# Fitting a minibinder to a tetratricopeptide repeat protein

A helical surface that mixes oily side chains with charged ones poses a chemical problem: a binder must cover the nonpolar patches without leaving buried charges unpaired. Here that surface belongs to a tetratricopeptide repeat protein from an unclassified Chamaesiphon, and the binder has 80 residues. All structures are computed, and every effect on binding is a judgment drawn from a model's assessment of the interface, not a measurement.

Target sequence: MLEQQDSANAIMNTGDILLSAKAKYKQGDYQGAIAEYTLAIQFSPNIALAFSCRGDAYYKLGQEEPAMADYNHAVEINPTLAIAYYRRGNLHYSAKKYDLAVAEYNLAIERKPDFAIAYVNRGCANRELYGDREGVSDWQLAAKLFEAQGNLAQHQYVMDLIDLNTSIDTLSGMLF

Starting binder: MKKVKVTYRRSKKNKKILVLEIEYDGETTEYEMPVDPKLTSREERLAFFAAVALEGMLLAKKMGVEFEVNFGYDGDDDDL

Backbone model:
Amino acid sequence: MLEQQDSANAIMNTGDILLSAKAKYKQGDYQGAIAEYTLAIQFSPNIALAFSCRGDAYYKLGQEEPAMADYNHAVEINPTLAIAYYRRGNLHYSAKKYDLAVAEYNLAIERKPDFAIAYVNRGCANRELYGDREGVSDWQLAAKLFEAQGNLAQHQYVMDLIDLNTSIDTLSGMLF
Amino acid sequence: MKKVKVTYRRSKKNKKILVLEIEYDGETTEYEMPVDPKLTSREERLAFFAAVALEGMLLAKKMGVEFEVNFGYDGDDDDL
């Protein structure tokens, strides 16, 4: 009786807990989000996205080791979850480990070839590694994907990024 | 080591606003413009980019330090 009701309540509550955790994350309450993602994981430990989202909350708090552990758990549960590889890439990028970031973005793109934001960040990482020309092709592809997906604001954002990169190169040549 | 850093990002409050930051020695100056091309022409946007980049480069030259650009995309992942 109690065991059956607890199981039914756990199933019903997991979805509501995940929604509440996401709302807390969006409000900047990262510790509250972590607590609720942890509770959701305790009820339903095979939700890869819940680990990935808790990882993001840890990252926002500057807690990179728990963030990486959660991203690793997410890919263990679902090896095709492109967002988890992308988020591992962002963690490496933040640590200025650009070669490792590129490797993770490659894995994300293999799982989801139209993952436009992964191309943006791969372009940024490759620019840091190899110079300005290495990132531009990825940014151009991301712009095309955003436009095809109807993400016009993101399309314009990447087009402006390309223009800024060009302005930097031109001005550097004139001043240095 | 001290550097002048220009960071390109999207506003956290309004993703339709592009932000350029100039950071040096713990101080940050932010410049904003709309992403919407109906509000700014490409020529105006290029002039804006050049003006902010030039300000950062001239500061780096004045202070005798390196000039760095950060193109990282650190958007809110909930919009993915």
């Amino acid at each position: 009786m109690l065991e059956q009701q607890d199981s039914a309540n756990a199933i019903m509550n997991t979805g509501d807990i995940l929604l509440s955790a996401k709302a807390k994350y969006k409000q900047g309450d990262y510790q509250g989000a972590i607590a609720e993602y942890t509770l959701a994981i305790q009820f339903s430990p095979n939700i890869a996205l819940a680990f990935s989202c808790r990882g993001d909350a840890y990252y926002k708090l500057g807690q990179e080791e728990p963030a990486m552990a959660d991203y690793n758990h997410a890919v263990e549960i679902n090896p095709t979850l492109a967002i988890a590889y992308y988020r591992r890439g962002n963690l490496h990028y933040s640590a200025k480990k650009y070669d490792l970031a590129v490797a993770e973005y490659n894995l994300a793109i293999e799982r989801k070839p139209d993952f436009a934001i992964a191309y943006v960040n791969r372009g940024c990482a490759n620019r840091e590694l190899y110079g300005d020309r290495e990132g531009v092709s990825d940014w151009q592809l991301a712009a095309k994907l955003f436009e095809a997906q109807g993400n016009l604001a993101q399309h314009q954002y990447v087009m402006d990024l390309i223009d800024l990169n060009t302005s930097i190169d031109t001005l550097s040549g004139m001043l240095f | 080591m001290k550097k002048v850093k220009v960071t390109y990002r999207r506003s956290k409050k309004n993703k339709k606003i592009l932000v350029l930051e100039i950071e040096y020695d713990g101080e940050t100056t932010e410049y904003e413009m709309p992403v919407d091309p109906k509000l700014t022409s490409r020529e105006e946007r290029l002039a804006f980019f050049a003006a902010v980049a030039l300000e950062g480069m001239l500061l780096a030259k004045k202070m005798g330090v390196e000039f760095e650009v950060n193109f990282g995309y650190d958007g809110d992942d909930d919009d993915l």

Each variant changes the binder and is compared with the running best, initially the starting design.

## The first strand and the loop after strand 4

Arginine in place of Tyr8, with proline in place of Phe71, is predicted to diminish binding. Tyr8 had rested against target Tyr157, Leu161 and Leu164, and Phe71 against target Arg127, Trp139, Leu164 and Asn165. Removing both rings may cost too much nonpolar contact, but the variant cannot be placed reliably. The start remains the running best.

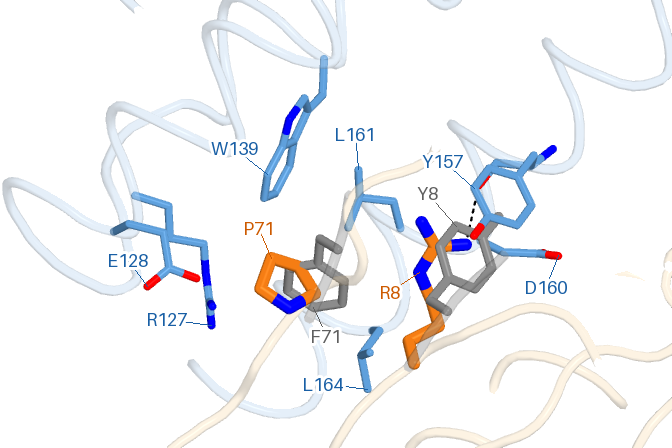
Pro71 and Arg8 near target Trp139 and Tyr157, with old side chains gray, new ones orange and target residues blue. Throughout, dashed lines are the polar contacts of just the one model drawn; a bond that most other predictions lack is treated as absent in the text.

Arginine in place of Tyr8, phenylalanine in place of Arg10 and methionine in place of Gly72 are together predicted to boost binding. Arg8 and Phe10 both contact target Tyr157. Whereas glycine only grazed the surface, Met72 reaches target Asn90, Tyr93 and Asn121, plausibly filling unused space. All three carry forward, with no single change isolated.

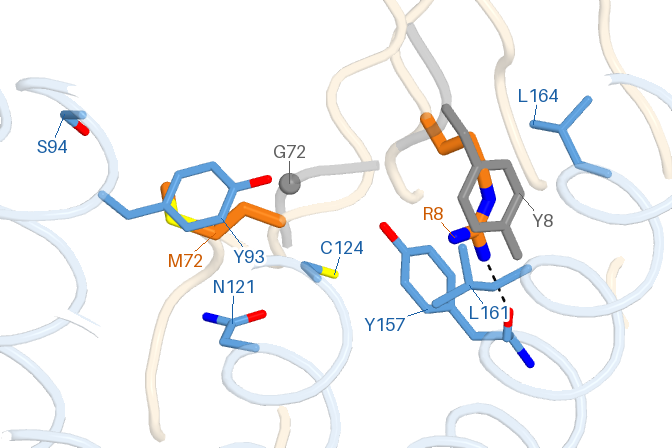
Arg8 and Met72 with target Tyr93, Asn121, Tyr157 and Leu161.

## The helix and its flanking loops

With asparagine in place of Arg42, valine in place of Leu58 and histidine in place of Asp79, binding is predicted to diminish. The shorter helix residues give up a salt bridge to target Asp163 and contact with target Leu175. His79 finds hydrogen bonds to target Tyr37 and Asp56, apparently without compensating. The variant is dropped.

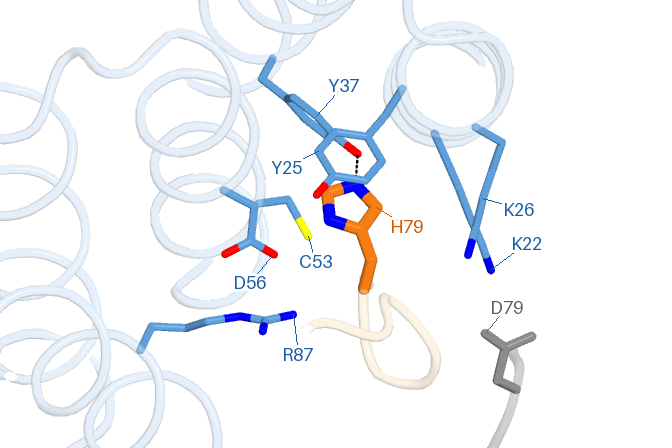
His79 near target Tyr25, Tyr37 and Asp56, with the old binder overlaid on the new pose.

Proline in place of Lys3, phenylalanine in place of Leu18 and lysine in place of Arg42 are also predicted to diminish binding, and are discarded. Pro3 removes a positive charge near target Lys96, and Lys42 preserves the salt bridge. However, Phe18 on strand 2 loses target Asp160, and the helix loses some packing, hinting at a poorer fit.

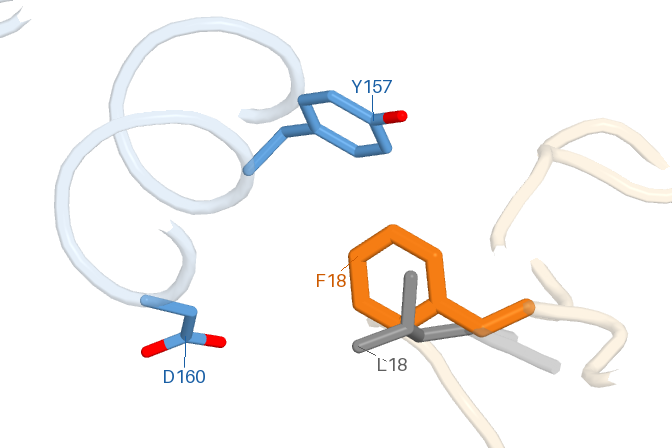
Phe18 beside target Tyr157 and Asp160.

Tyrosine in place of Phe49 and leucine in place of Asp77 leave predicted binding about level. Tyr49 gains a hydrogen bond to target Asp160 but loses contact with target Asp163. Leu77 trades a salt bridge to target Arg87 for nonpolar contact with target Tyr86 and Phe115. These exchanges may cancel, and the running best stands.

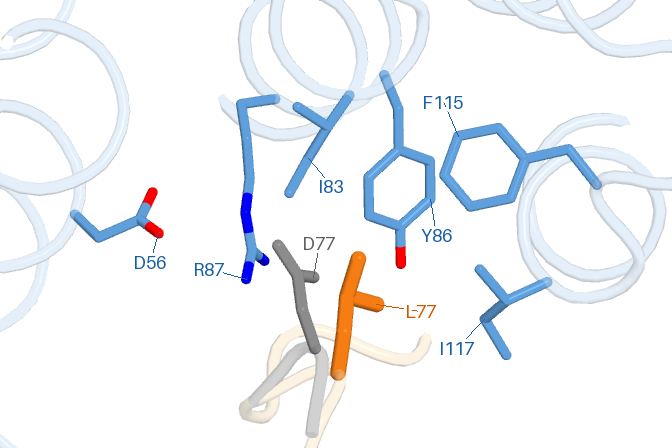
Leu77 among target Ile83, Tyr86, Arg87 and Phe115.

Phenylalanine in place of Ala50, paired with leucine in place of Phe71, is predicted to boost binding. Alanine scarcely reached target Ser167 and Leu171, while the ring lies against both. Leu71 touches less than its predecessor but keeps target Arg127, Trp139, Leu161 and Leu164. The pair may suit the available space better, and joins the running best.

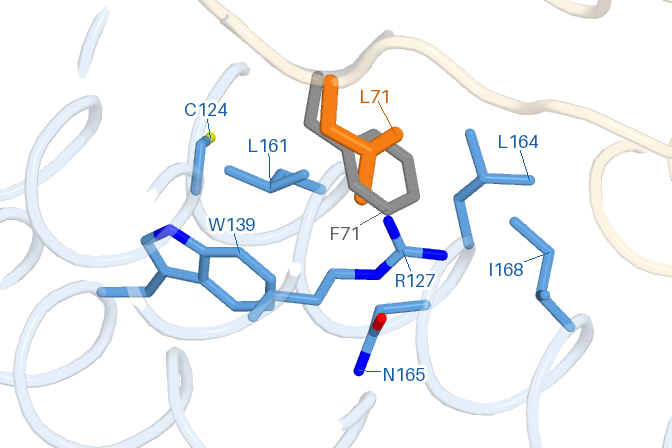
Leu71 near target Arg127, Trp139, Leu161 and Leu164.

## Around target Tyr157

A variant with glutamate in place of Arg8, tyrosine in place of Phe10 and glutamate in place of Leu71 is predicted to diminish binding sharply, and is rejected. Its position on the target is too uncertain to assign contacts. Both glutamates replace residues touching target Leu161, so the cost of burying charge is a reasonable suspect.

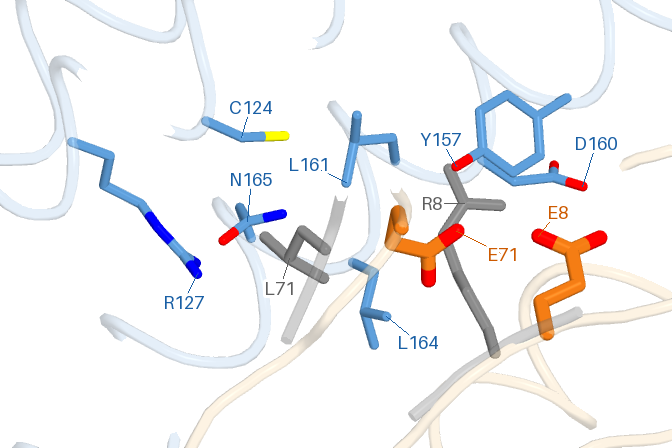
Glu71 and Glu8 with target Arg127, Tyr157, Asp160 and Leu161.

Predicted binding hardly moves with histidine in place of Phe10 and phenylalanine in place of Leu80. His10 keeps a ring against target Tyr157. Phe80, at a previously unengaged chain end, reaches target Ala153, Gln154 and Tyr157, yet the added contact brings no net advantage. Neither change is kept.

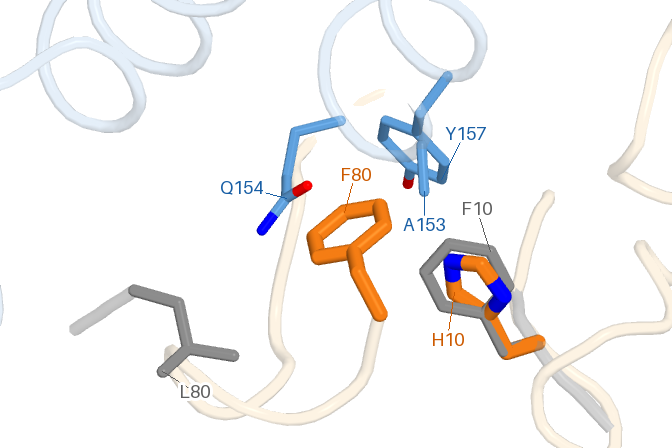
Phe80 and His10 near target Ala153, Gln154 and Tyr157, with the old binder overlaid on the new pose.

Leucine in place of Val35 and proline in place of Asp76 are predicted to boost binding. The longer loop residue at 35 extends from target Ala153 to Gln156 and Tyr157. Pro76 gives up a hydrogen bond to target Tyr25 and a salt bridge to target Lys60, though it may stiffen its loop. Both carry forward.

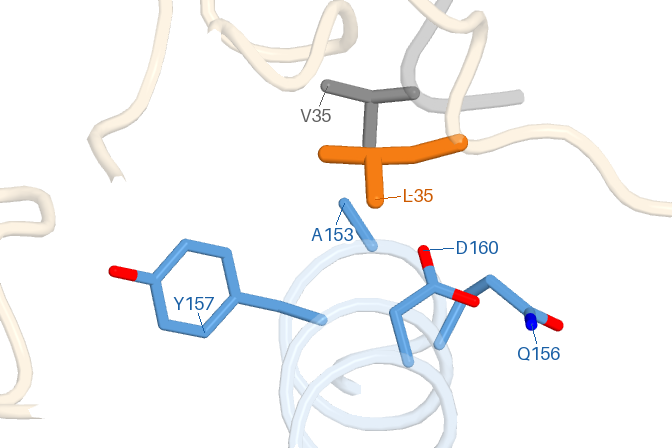
Leu35 beside target Ala153, Gln156 and Tyr157.

Putting tyrosine in place of Arg8 and alanine in place of Gly56 is predicted to boost binding further. The restored Tyr8 hydrogen bonds with the backbone of target Tyr157 and covers target Asp160 and Leu164 as well as Tyr157 and Leu161. Ala56 makes no lasting contact but could steady the helix, as alanine favors helices more than glycine does. This becomes the running best.

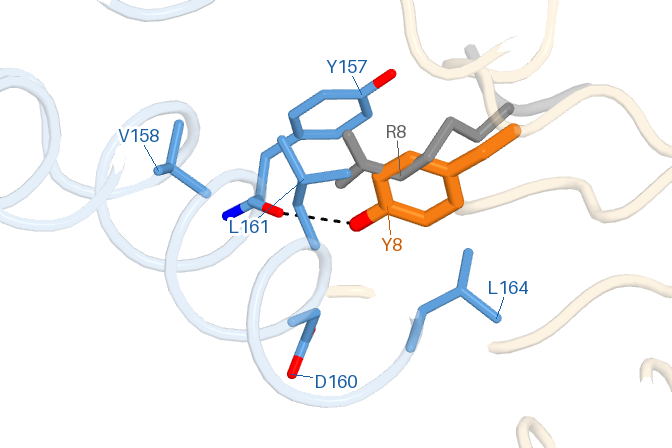
Tyr8 against target Tyr157, Asp160, Leu161 and Leu164.

Aspartate in place of Tyr8, leucine in place of Phe10 and tryptophan in place of Phe50 are predicted to diminish binding greatly. Asp8 makes a hydrogen bond to target Tyr157 but loses the ring's packing, and brings negative charge near target Asp160. Leu10 still touches target Tyr157 and Trp50 gains a hydrogen bond to target Ser167, so position 8 is the likeliest cause. The variant is set aside.

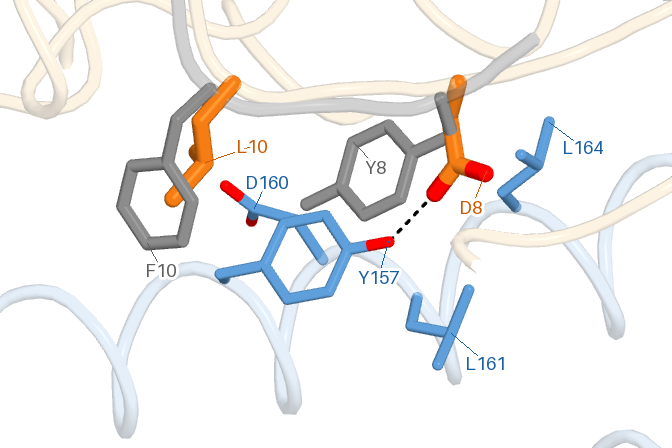
Asp8 and Leu10 near target Tyr157, Asp160 and Leu161.

## The acidic edge and neighboring surfaces

Histidine in place of Leu46, proline in place of Ala53 and phenylalanine in place of Leu80 are predicted to diminish binding severely, and are not retained. His46 loses target Asp163, while Phe80 settles against target Ile83. Proline within a helix disrupts backbone hydrogen bonding, and the resulting distortion might explain why binder Tyr8 also loses its hold on target Tyr157.

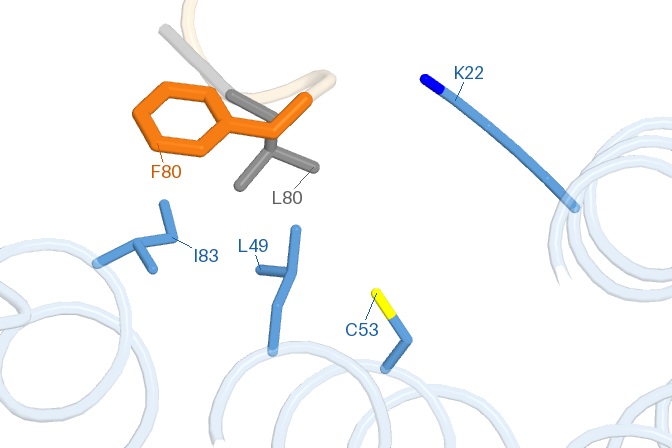
Phe80 near target Leu49, Cys53 and Ile83.

With isoleucine in place of Tyr8 and tyrosine in place of Arg45, the prediction is greatly diminished binding. Ile8 keeps nonpolar contacts but loses the hydrogen bonds to target Tyr157, and Tyr45 forfeits the salt bridge to target Asp160. Either loss could matter, and the running best stays.

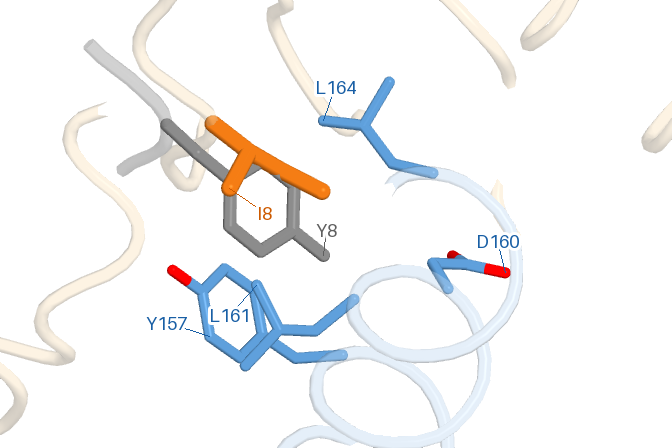
Ile8 against target Tyr157, Leu161 and Leu164.

Tyrosine in place of Arg42 and alanine in place of Leu71 make little difference to predicted binding. The salt bridge to target Asp163 disappears, as do contacts with target Arg127 and Trp139. Small gains elsewhere do not clearly explain this tolerance, but neither original side chain appears essential. The changes are not adopted.

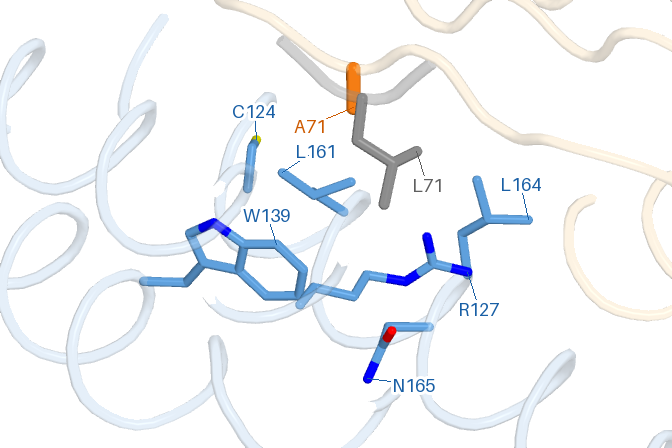
Ala71 with target Arg127, Trp139 and Leu161.

Phenylalanine in place of Leu35, alongside arginine in place of Pro37, is predicted to diminish binding. Though larger, Phe35 loses target Tyr157, and Arg37 only brushes target Gln156, where proline sat snugly. This loop seems to fit better with compact side chains, and keeps them.

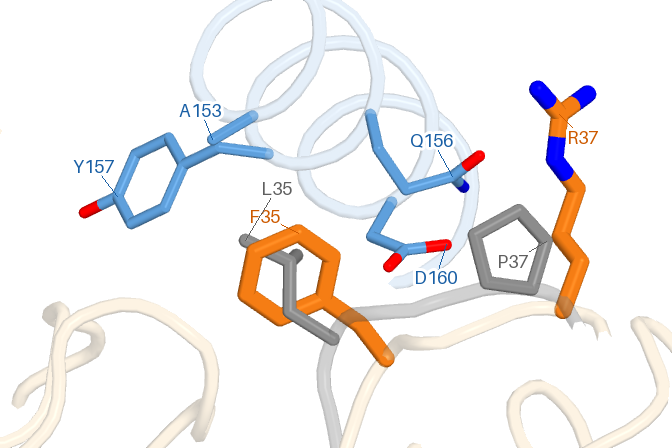
Phe35 and Arg37 near target Ala153, Gln156 and Tyr157.

Tyrosine in place of Phe10 and glutamate in place of Leu80 leave predicted binding essentially unchanged, so the running best holds. The ring at 10 still meets target Tyr157. Glu80 forms a salt bridge with target Lys22, perhaps worth little at a mobile chain end.

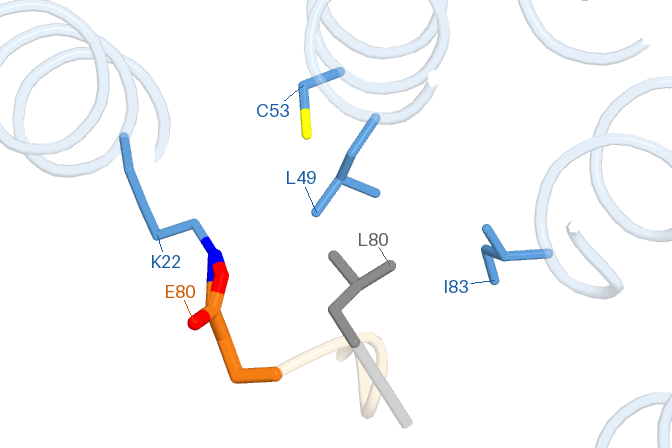
Glu80 near target Lys22, Leu49 and Ile83.

For lysine in place of Arg45 with glutamine in place of Phe50, predicted binding is again similar, and neither is kept. Lys45 maintains the salt bridge to target Asp160. Gln50 loses most contact with target Leu171, while binder Met57 and Phe67 gain contacts that may compensate.

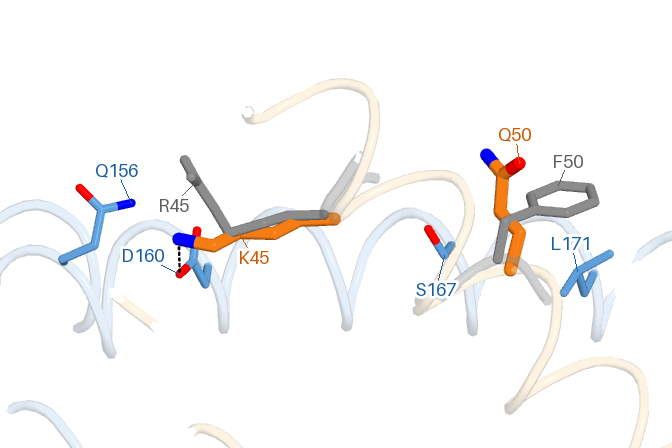
Lys45 and Gln50 with target Asp160, Ser167 and Leu171.

## What the target asks of a binder

The overall best is the variant that restores Tyr8 and adds Ala56. It also carries Phe10, Leu35, Phe50, Leu71, Met72 and Pro76. Its interface is modelled confidently, and it is predicted to bind far better than the start.

Final binder: MKKVKVTYRFSKKNKKILVLEIEYDGETTEYEMPLDPKLTSREERLAFFFAVALEAMLLAKKMGVEFEVNLMYDGPDDDL

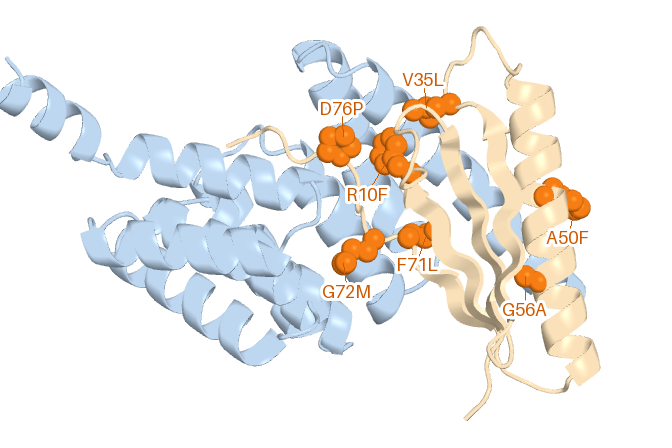
The final complex, with the target pale blue, the binder pale orange and side chains that differ from the start as orange spheres.

Because the changes come in groups, individual preferences are inferences. The predictions favor covering the target helix around Tyr157, Leu161 and Leu164. On the binder, this means tyrosine at 8 for both packing and hydrogen bonding, a ring at 10, leucines at 18 and 35, and proline at 37. Methionine at 72 extends the interface toward target Tyr93.

Along the binder helix, the predictions favor a positive charge at 45 facing target Asp160, an aromatic residue at 49, and nonpolar residues at 54, 57 and 58 over target Leu171 and Leu175. Positions 42, 50 and 71 allow some latitude, and new contacts at 80 show no net benefit. They disfavor acidic residues at 8 or 71 and proline at 53 or 71, all found only in variants with weaker predicted binding.